Designing a minibinder against an archaeal metallopeptidase domain

A glutamate in a histidine-flanked HExxH motif, the familiar metallopeptidase signature, marks this binding site. The target is a metallopeptidase domain-containing protein from a Candidatus Aenigmatarchaeota archaeon, and the binder has 72 residues. Nothing here is measured: every structure and outcome is a computed prediction.

Target sequence: MTNYSRELEKASDVSELFEIVKHVVKDFIGRERPGLVLGLAELGGQPGAFIGAFHPVGSNLIVLNKNPLNIIEHTRPEYYKYYVFHLLLHEYLHTIGILDENYNRYVTRTISESTFGRNHPVAVISRDMTRLFPEVIYASMGWTPNNRPKIEIVENFEDGNISYIG

Starting binder: SEDEEIKELLKLEGVEVDEEDAEFIMKEIKKDIEDEEDIKKLEKLLKSGVRNLARILLFFVKRGMRFGFSFI

Backbone model:
């Protein structure tokens, strides 16, 4: 019997978080999808209006917005890991065929509460993240990057490219 | 390979977005957004001149792709 809360606390990078996301989803739904690519981009934002992540349907790509990531890492570092886990879970469910956003939010919440318990930060985020991240939600000014768009690909996101046969 | 094709598609150099492109993005994407608050957030972002977001979204919208979003 897998203790995902303990594994989540042990995870030290995004690749390890994503492995937990995949295992949790396989346990709950019985589906899995390899070959995903994680990108990071400064997508900007406005007070009360950020896109945290997105998935272009039909691709292997998940993109996380660096701007709220950076804010949360500096202002609420104790919740950063749970925020990233939530985003990866939500977008991963899109990649395995849960396309309807309301249904995705329902499944995300159900998995999060079932796996970690209703009061765990991942479950709290899945219901309403506004209470945990006021520096993102109530920012006094926006983030409007003017640089050329760049999606930075995270290396070794799925360490499964390293073949350990035996 | 598919991974290398995705990486090439993600290099969005030189894409320019004007007000008409922003309206096109909004028109196409909001067909798939059910939550009124999420629609308002996307409108606010596109009107504020968040150029990286608009350029990236336009790239995929022009290729007929739709999106899963996580709004904050």
């Amino acid at each position: 019997m897998t203790n995902y809360s303990r594994e989540l606390e042990k995870a030290s990078d995004v690749s390890e978080l994503f492995e937990i996301v995949k295992h949790v989803v396989k346990d709950f739904i019985g589906r899995e999808r390899p070959g995903l690519v994680l990108g990071l981009a400064e997508l900007g934002g406005q007070p009360g209006a950020f896109i945290g992540a997105f998935h272009p349907v039909g691709s292997n790509l998940i993109v996380l917005n660096k701007n709220p990531l950076n804010i949360i890492e500096h202002t609420r570092p104790e919740y950063y890991k749970y925020y990233v886990f939530h985003l990866l879970l939500h977008e991963y469910l899109h990649t395995i065929g849960i396309l309807d956003e309301n249904y995705n939010r329902y499944v995300t919440r159900t998995i999060s509460e079932s796996t970690f318990g209703r009061n765990h930060p991942v479950a709290v985020i899945s219901r309403d993240m506004t209470r945990l991240f006021p520096e993102v939600i109530y920012a006094s000014m926006g983030w409007t990057p003017n640089n050329r768009p760049k999606i930075e690909i995270v290396e070794n996101f799925e360490d499964g490219n390293i073949s350990y046969i035996g | 390979s598919e991974d290398e094709e995705i990486k090439e598609l993600l290099k969005l150099e030189g894409v320019e977005v004007d007000e008409e492109d922003a309206e096109f993005i909004m028109k196409e994407i909001k067909k798939d957004i059910e939550d009124e608050e999420d629609i308002k957030k996307l409108e606010k972002l596109l009107k504020s001149g968040v150029r990286n977001l608009a350029r990236i979204l336009l790239f995929f919208v022009k290729r007929g792709m739709r999106f899963g979003f996580s709004f904050i």

The glutamate is the target's E91, with H90 and H94 nearby. The binder's C-terminal strand pairs with the target backbone from F50 to V57, placing binder S70 against E91. The binder's helices cover the adjoining surface, including target L43, I51, F54 and I151. Substitutions always refer to the binder, and each variant is compared with the parent sequence, the best design up to that point.

1. E to A at position 13, D to N at position 35 and L to F at position 53 give a variant predicted to bind far more weakly. Binder A13 touches target P149 but gives up the salt bridge to target R148, and binder N35 trades a salt bridge with target R105 for a hydrogen bond to N102. Binder F53 meets target L43 and I51, as the leucine did. Lost charge pairs or an ill-fitting ring could be responsible.

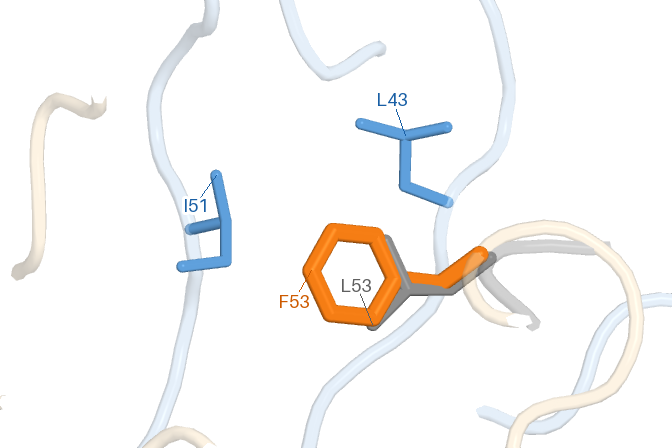
L to F at position 53 beside target L43 and I51, with the old side chain gray, the new one orange and the target's residues blue. The close-ups each come from a single predicted structure, whose polar contacts are dashed; the text counts only contacts that most of the models share.

2. With E to M at position 34 and R to L at position 51, predicted binding is about the same. The methionine removes a negative charge near target D100, along with a hydrogen bond to target N102. Binder L51 rests against target W143, where the arginine only grazed P145 and N146. These exchanges bring no net gain, and the parent sequence stays.

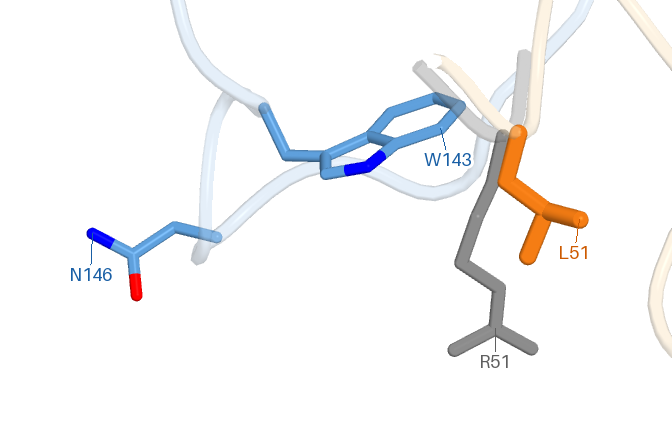
R to L at position 51, with target W143 and N146.

3. K to R at position 41 and R to Q at position 66 leave the prediction essentially unchanged. Binder R41 keeps the contact with target A49 and adds a hydrogen bond to the G48 backbone. Binder Q66 leans on target V57 while retaining its main-chain bond to that residue, which needs no particular side chain. Neither substitution is kept.

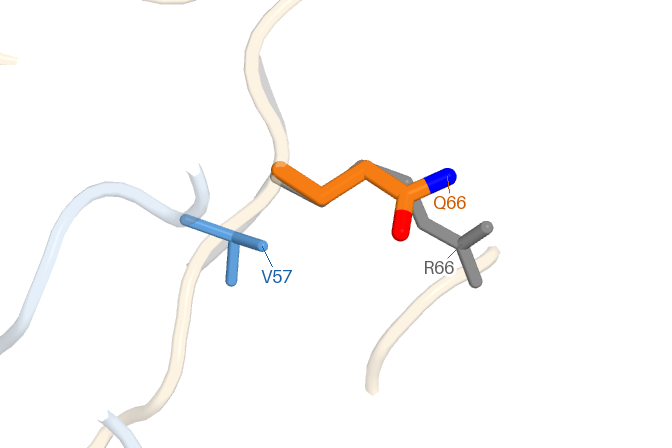
R to Q at position 66, with target V57.

4. A variant with I to L at position 6 and D to N at positions 35 and 38 is about as likely to bind as the parent sequence, by the model, and is not retained. Binder L6 reaches target L61, while both asparagines lose the salt bridges to target R105. Those bridges appear dispensable, unless the leucine compensates, which makes position 35 a weaker suspect in variant 1.

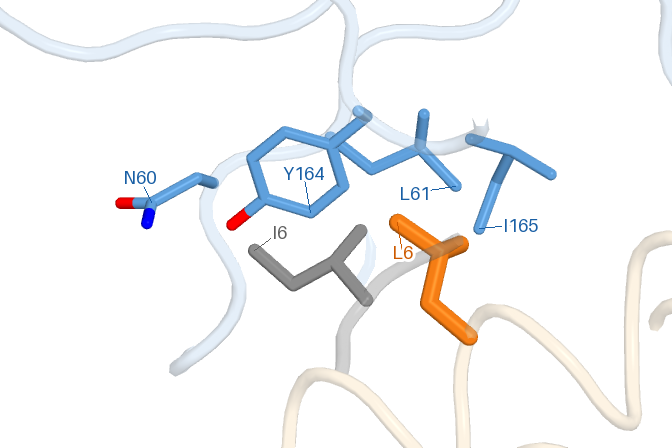
I to L at position 6, with target N60, L61, Y164 and I165.

5. Combining E to D at position 34, K to L at position 41 and L to F at position 42 makes binding much less likely, by the model. Binder D34 remains near the like-charged target D100 but loses the bond to N102. Binder L41 still meets target A49, and binder F42 presses against target I51. Nearby, binder K44 loses its bond to the target's P47 backbone and binder L45 leaves A49, so the new ring may be displacing this helix.

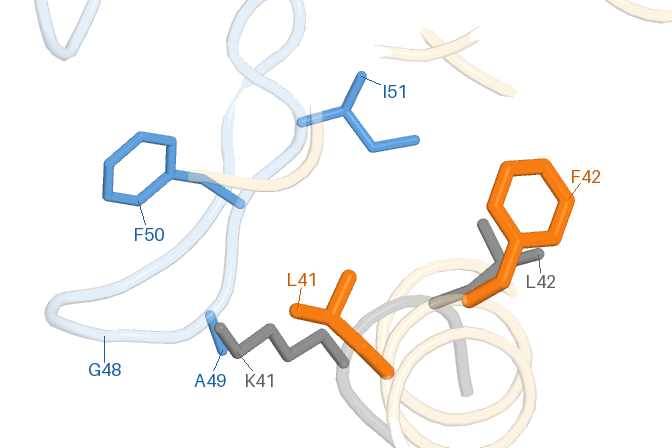
K to L at position 41 and L to F at position 42, with target G48, A49, F50 and I51.

6. E to T at position 2 with K to L at position 44 makes no appreciable difference to predicted binding. Binder T2 lies against target N60 and bonds to its backbone. Binder L44 keeps target Q46 but loses A49 and the hydrogen bond to P47, so that bond alone probably does not explain variant 5. The parent sequence stands.

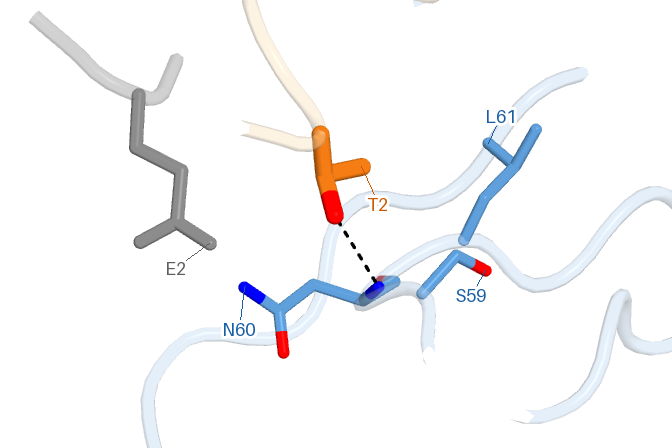
E to T at position 2, with target S59, N60 and L61 and the old binder laid onto the new pose.

7. After N to Q at position 52, I to K at position 56 and M to A at position 65, the binder is far less likely to bind, by the model. It cannot be placed reliably, so only the old contacts can guide us. Binder N52 bonds to the target's E42 backbone, M65 covers target P56, G58 and S59, and I56 sits among target F54, P149 and I151. A charge in that last, hydrophobic patch is a plausible cause, though it is not tested alone.

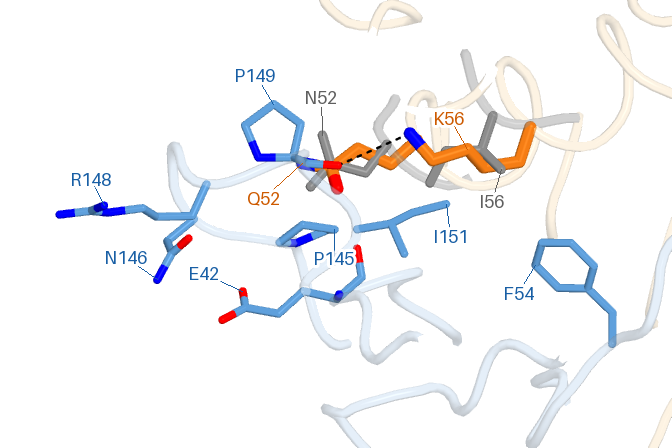
I to K at position 56 and N to Q at position 52, with target E42, F54, P145, N146, R148, P149 and I151.

8. E to L at position 34, F to L at position 60 and F to H at position 67 leave a variant much less likely to bind, by the model. No dependable arrangement of the complex emerges. In the parent sequence, binder F60 covers target P56 and binder F67 covers target F54. Since position 34 accepts methionine in variant 2, I suspect the smaller and more polar replacements for the two rings.

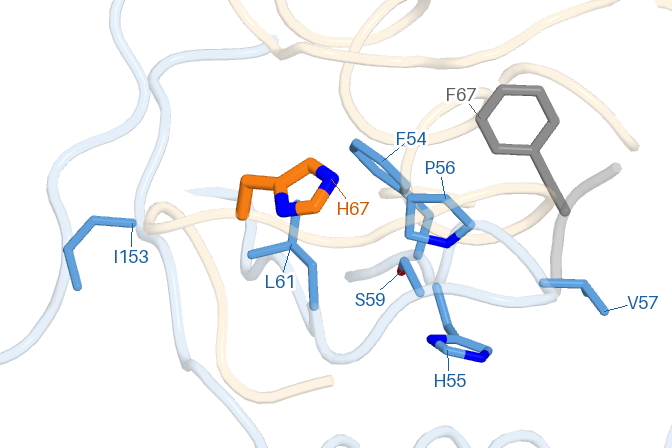
F to H at position 67, with the variant laid onto the earlier design's pose and target F54, H55, P56, V57, S59, L61 and I153 drawn.

9. L to I at position 12, V to E at position 50 and R to E at position 66 yield a binder predicted to bind more tightly. Binder I12 keeps target P149, and binder E66 adds side-chain contact with target V57, as glutamine did without benefit in variant 3. Binder E50 stays against target G44 and gains a hydrogen bond to the G45 backbone. A carboxylate suits the exposed amides of a glycine-rich loop, although the credit cannot be divided. All three substitutions enter the parent sequence.

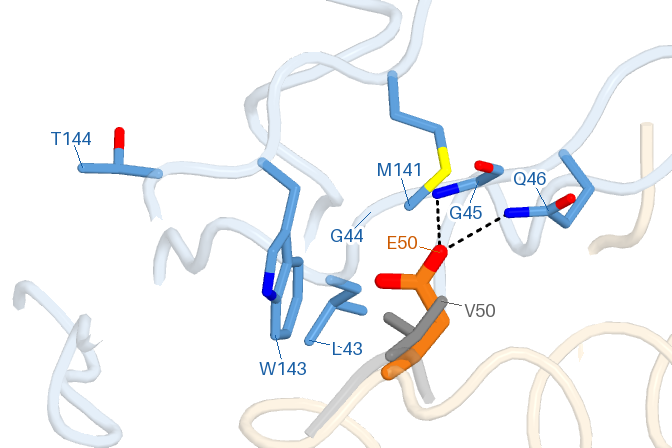
V to E at position 50, with target L43, G44, G45, Q46, M141, W143 and T144.

10. With E to I at position 2, I to L at position 12 and F to Y at position 67, predicted binding is far weaker. Binder I2 touches target S59 but cannot make the glutamate's bond to N60, and binder L12 only skims target P149. Binder Y67 loses close contact with target F54 and P56, perhaps because its hydroxyl is awkward to bury there. The binder's first helix also loses contacts with target V37 and I151.

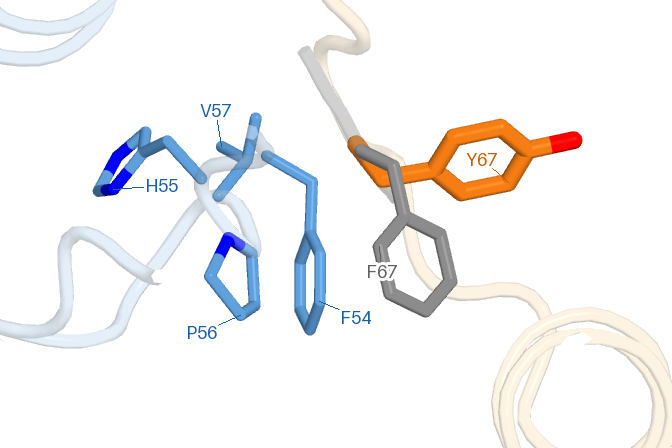
F to Y at position 67, with target F54, H55, P56 and V57.

11. E to N at position 2 and L to N at position 53 make binding far less likely, by the model. The binder has no trustworthy position on the target. Position 2 has already accepted a small polar residue, so position 53 is the likelier cause. Asparagine would put an amide between target L43 and I51, whose side chains offer it no hydrogen bonds.

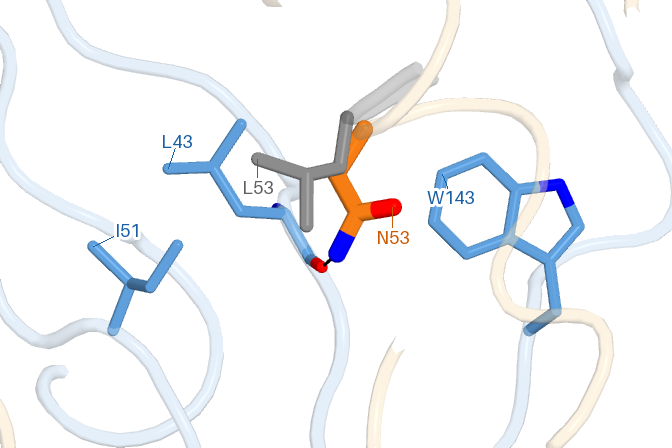
L to N at position 53, with target L43, I51 and W143.

12. The variant carrying I to L at position 12, E to W at position 13 and S to W at position 70 is predicted to bind more weakly. Binder L12 has no lasting target contact, and binder W13 exchanges the salt bridge with target R148 for contact with P149 and K150. Binder W70 preserves the strand pairing and reaches target H86, L87, H90 and M129, but sacrifices the serine's side-chain bond to E91. Binder F69 also loses its bond to target H90, and binder I72 leaves target Y83, suggesting that the bulk shifts the strand.

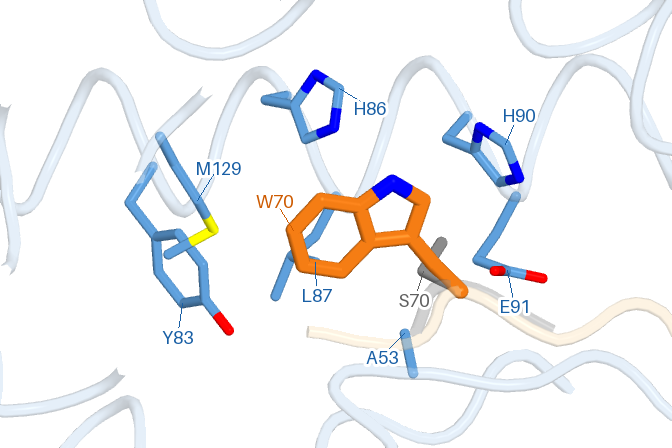
S to W at position 70, with target A53, Y83, H86, L87, H90, E91 and M129.

13. With L to E at position 10, M to K at position 65 and F to V at position 67, the chance of binding falls sharply, by the model. The resulting complex is too uncertain to interpret. The glutamate replaces a leucine lying on target I151 and I153, another hydrophobic surface poorly suited to charge. The valine may be too short to cover target F54, and the lysine replaces a methionine beside target G58 and S59.

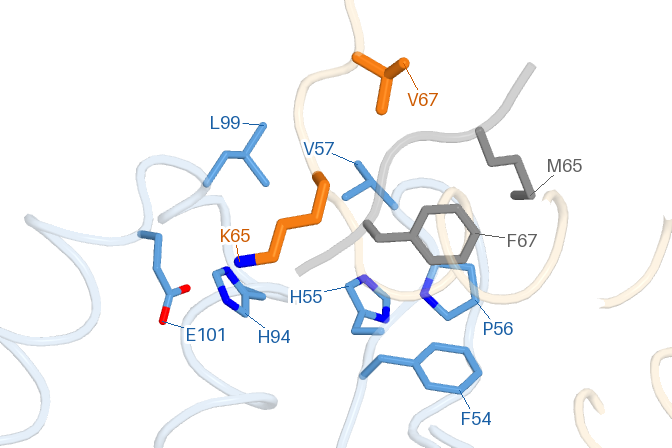
F to V at position 67 and M to K at position 65, with the variant laid onto the earlier design's pose and target F54, H55, P56, V57, H94, L99 and E101 drawn.

14. E to Q at position 2, M to K at position 65 and G to Y at position 68 produce tighter predicted binding. Binder Q2 keeps the bond to target N60 and adds one to the G58 backbone. Binder K65 moves onto target P56, so this lysine alone is unlikely to explain variant 13. Binder Y68 retains the main-chain bond to target H55 and reaches V57, H94 and L99, plausibly filling space that glycine left empty. This variant becomes the parent sequence.

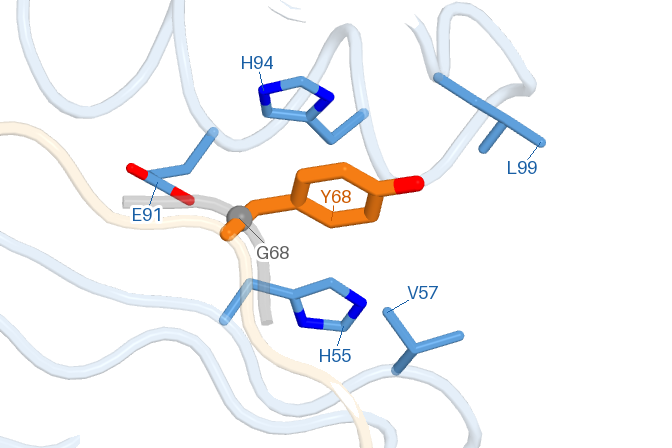
G to Y at position 68, with target H55, V57, E91, H94 and L99.

15. Weaker binding is predicted for E to D at position 34, L to M at position 42 and L to R at position 45. Binder D34 draws back from target E101, and binder M42 gains contact with target I51. Binder R45 keeps I51 and bonds to the target's A49 backbone, but loses the leucine's close fit against G45 and A49. Binder K44 also lets go of target Q46 and P47, so this helix may again be seated less well.

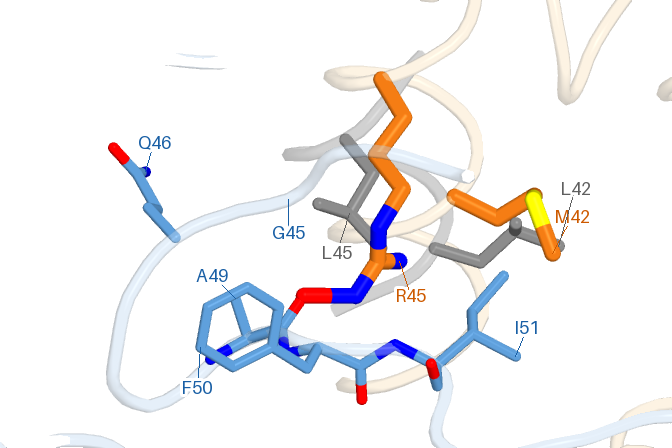
L to R at position 45 and L to M at position 42, with target G45, Q46, A49, F50 and I51.

16. L to I at position 10, F to L at position 60 and F to M at position 67 give much weaker predicted binding. Binder I10 still meets target I151 and I153, and binder L60 and M67 both touch target F54 and P56. L60 no longer reaches target L61, and binder I56 loses F54. These modest changes do not readily explain so large a drop, although leucine at position 60 also features in variant 8.

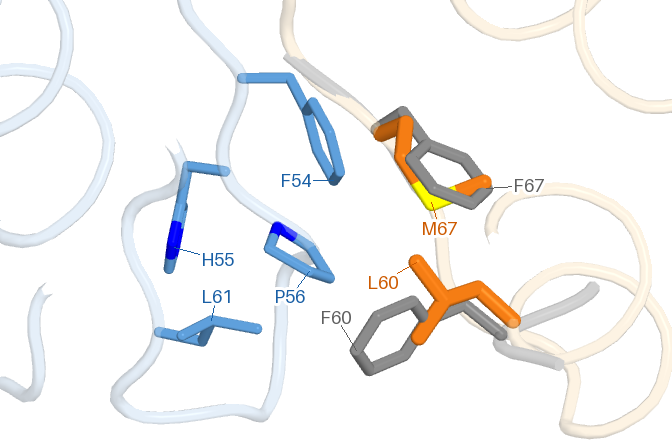
F to M at position 67 and F to L at position 60, with target F54, H55, P56 and L61.

17. E to D at position 34, L to V at position 53 and L to A at position 57 are together predicted to bind far more weakly. Binder D34 stays near the like-charged target D100. Binder V53 reaches target I51 but not L43, and binder A57 loses a faint contact with target F54. Binder I56 and F60 also lose target I151 and L61, respectively, as though trimming the helix loosens its whole hydrophobic face.

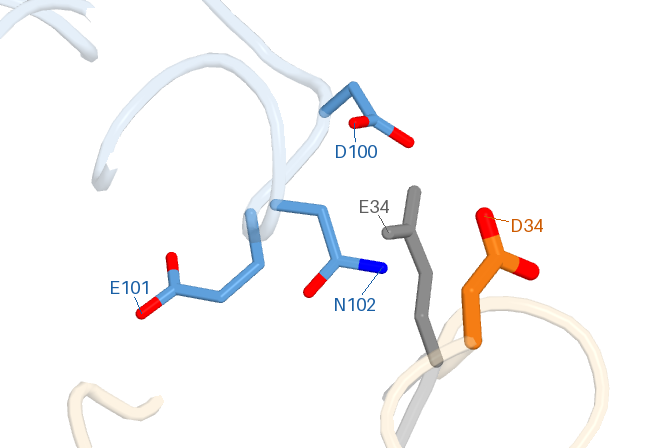
E to D at position 34, with target D100, E101 and N102.

18. F to I at position 67 with Y to K at position 68 is predicted to bind more tightly. Binder I67 keeps target F54 while releasing P56, so an aromatic ring is not required here. Binder K68 preserves the main-chain bond to target H55, lies along V57 and H94, and adds a hydrogen bond to the L99 backbone. Its hydrocarbon stem seems to stand in for the tyrosine ring, and its charge may suit the nearby acidic target D100 and E101. Both substitutions are kept, with their separate effects unresolved.

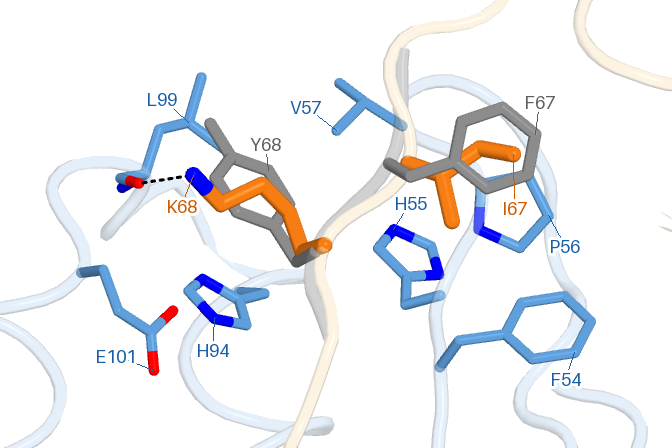
Y to K at position 68 and F to I at position 67, with target F54, H55, P56, V57, H94, L99 and E101.

Variant 18 is the best design overall, predicted to bind far more tightly than the start and with a confidently modelled interface. It carries the new residues Q2, I12, E50, K65, E66, I67 and K68.

Final binder: SQDEEIKELLKIEGVEVDEEDAEFIMKEIKKDIEDEEDIKKLEKLLKSGERNLARILLFFVKRGKEIKFSFI

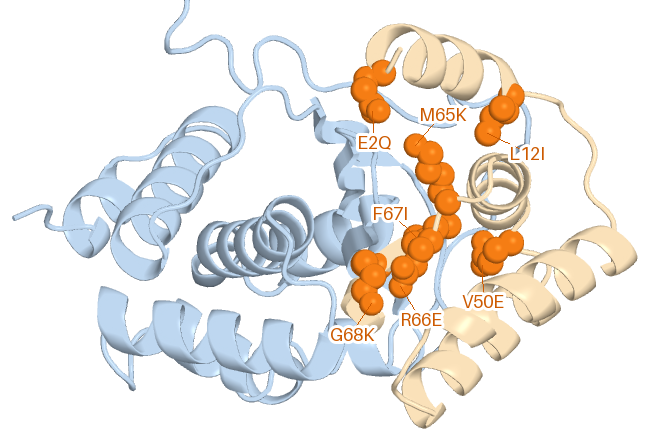
The whole final complex, with the target pale blue, the binder pale orange and the side chains that differ from the start as orange spheres.

Because substitutions always come in groups, the preferences at individual positions are inferences. The predictions favor a binder strand paired with the target from F50 to V57, with a small polar S70 against target E91 and a hydrophobic I72 among target F50, Y83, M129 and V136. They favor a long side chain at binder position 68, lysine or tyrosine, reaching target H94 and L99. Position 67 does best with isoleucine or phenylalanine against target F54, while histidine, tyrosine, valine and methionine appear only in much poorer variants.

On the helices, the predictions favor binder L45 and L53 over target I51, I56 and F60 around target F54, and L10 against target I151 and I153. At the rim, they favor hydrogen-bonding side chains at binder position 2, by target N60, and position 50, by the target's glycine-rich loop, while the salt bridges to target R105 seem optional. They argue against charged or polar residues in the hydrophobic patches, resizing binder L53 or F60, shortening binder E34 to aspartate, and placing a bulky ring at position 70 beside the target's E91.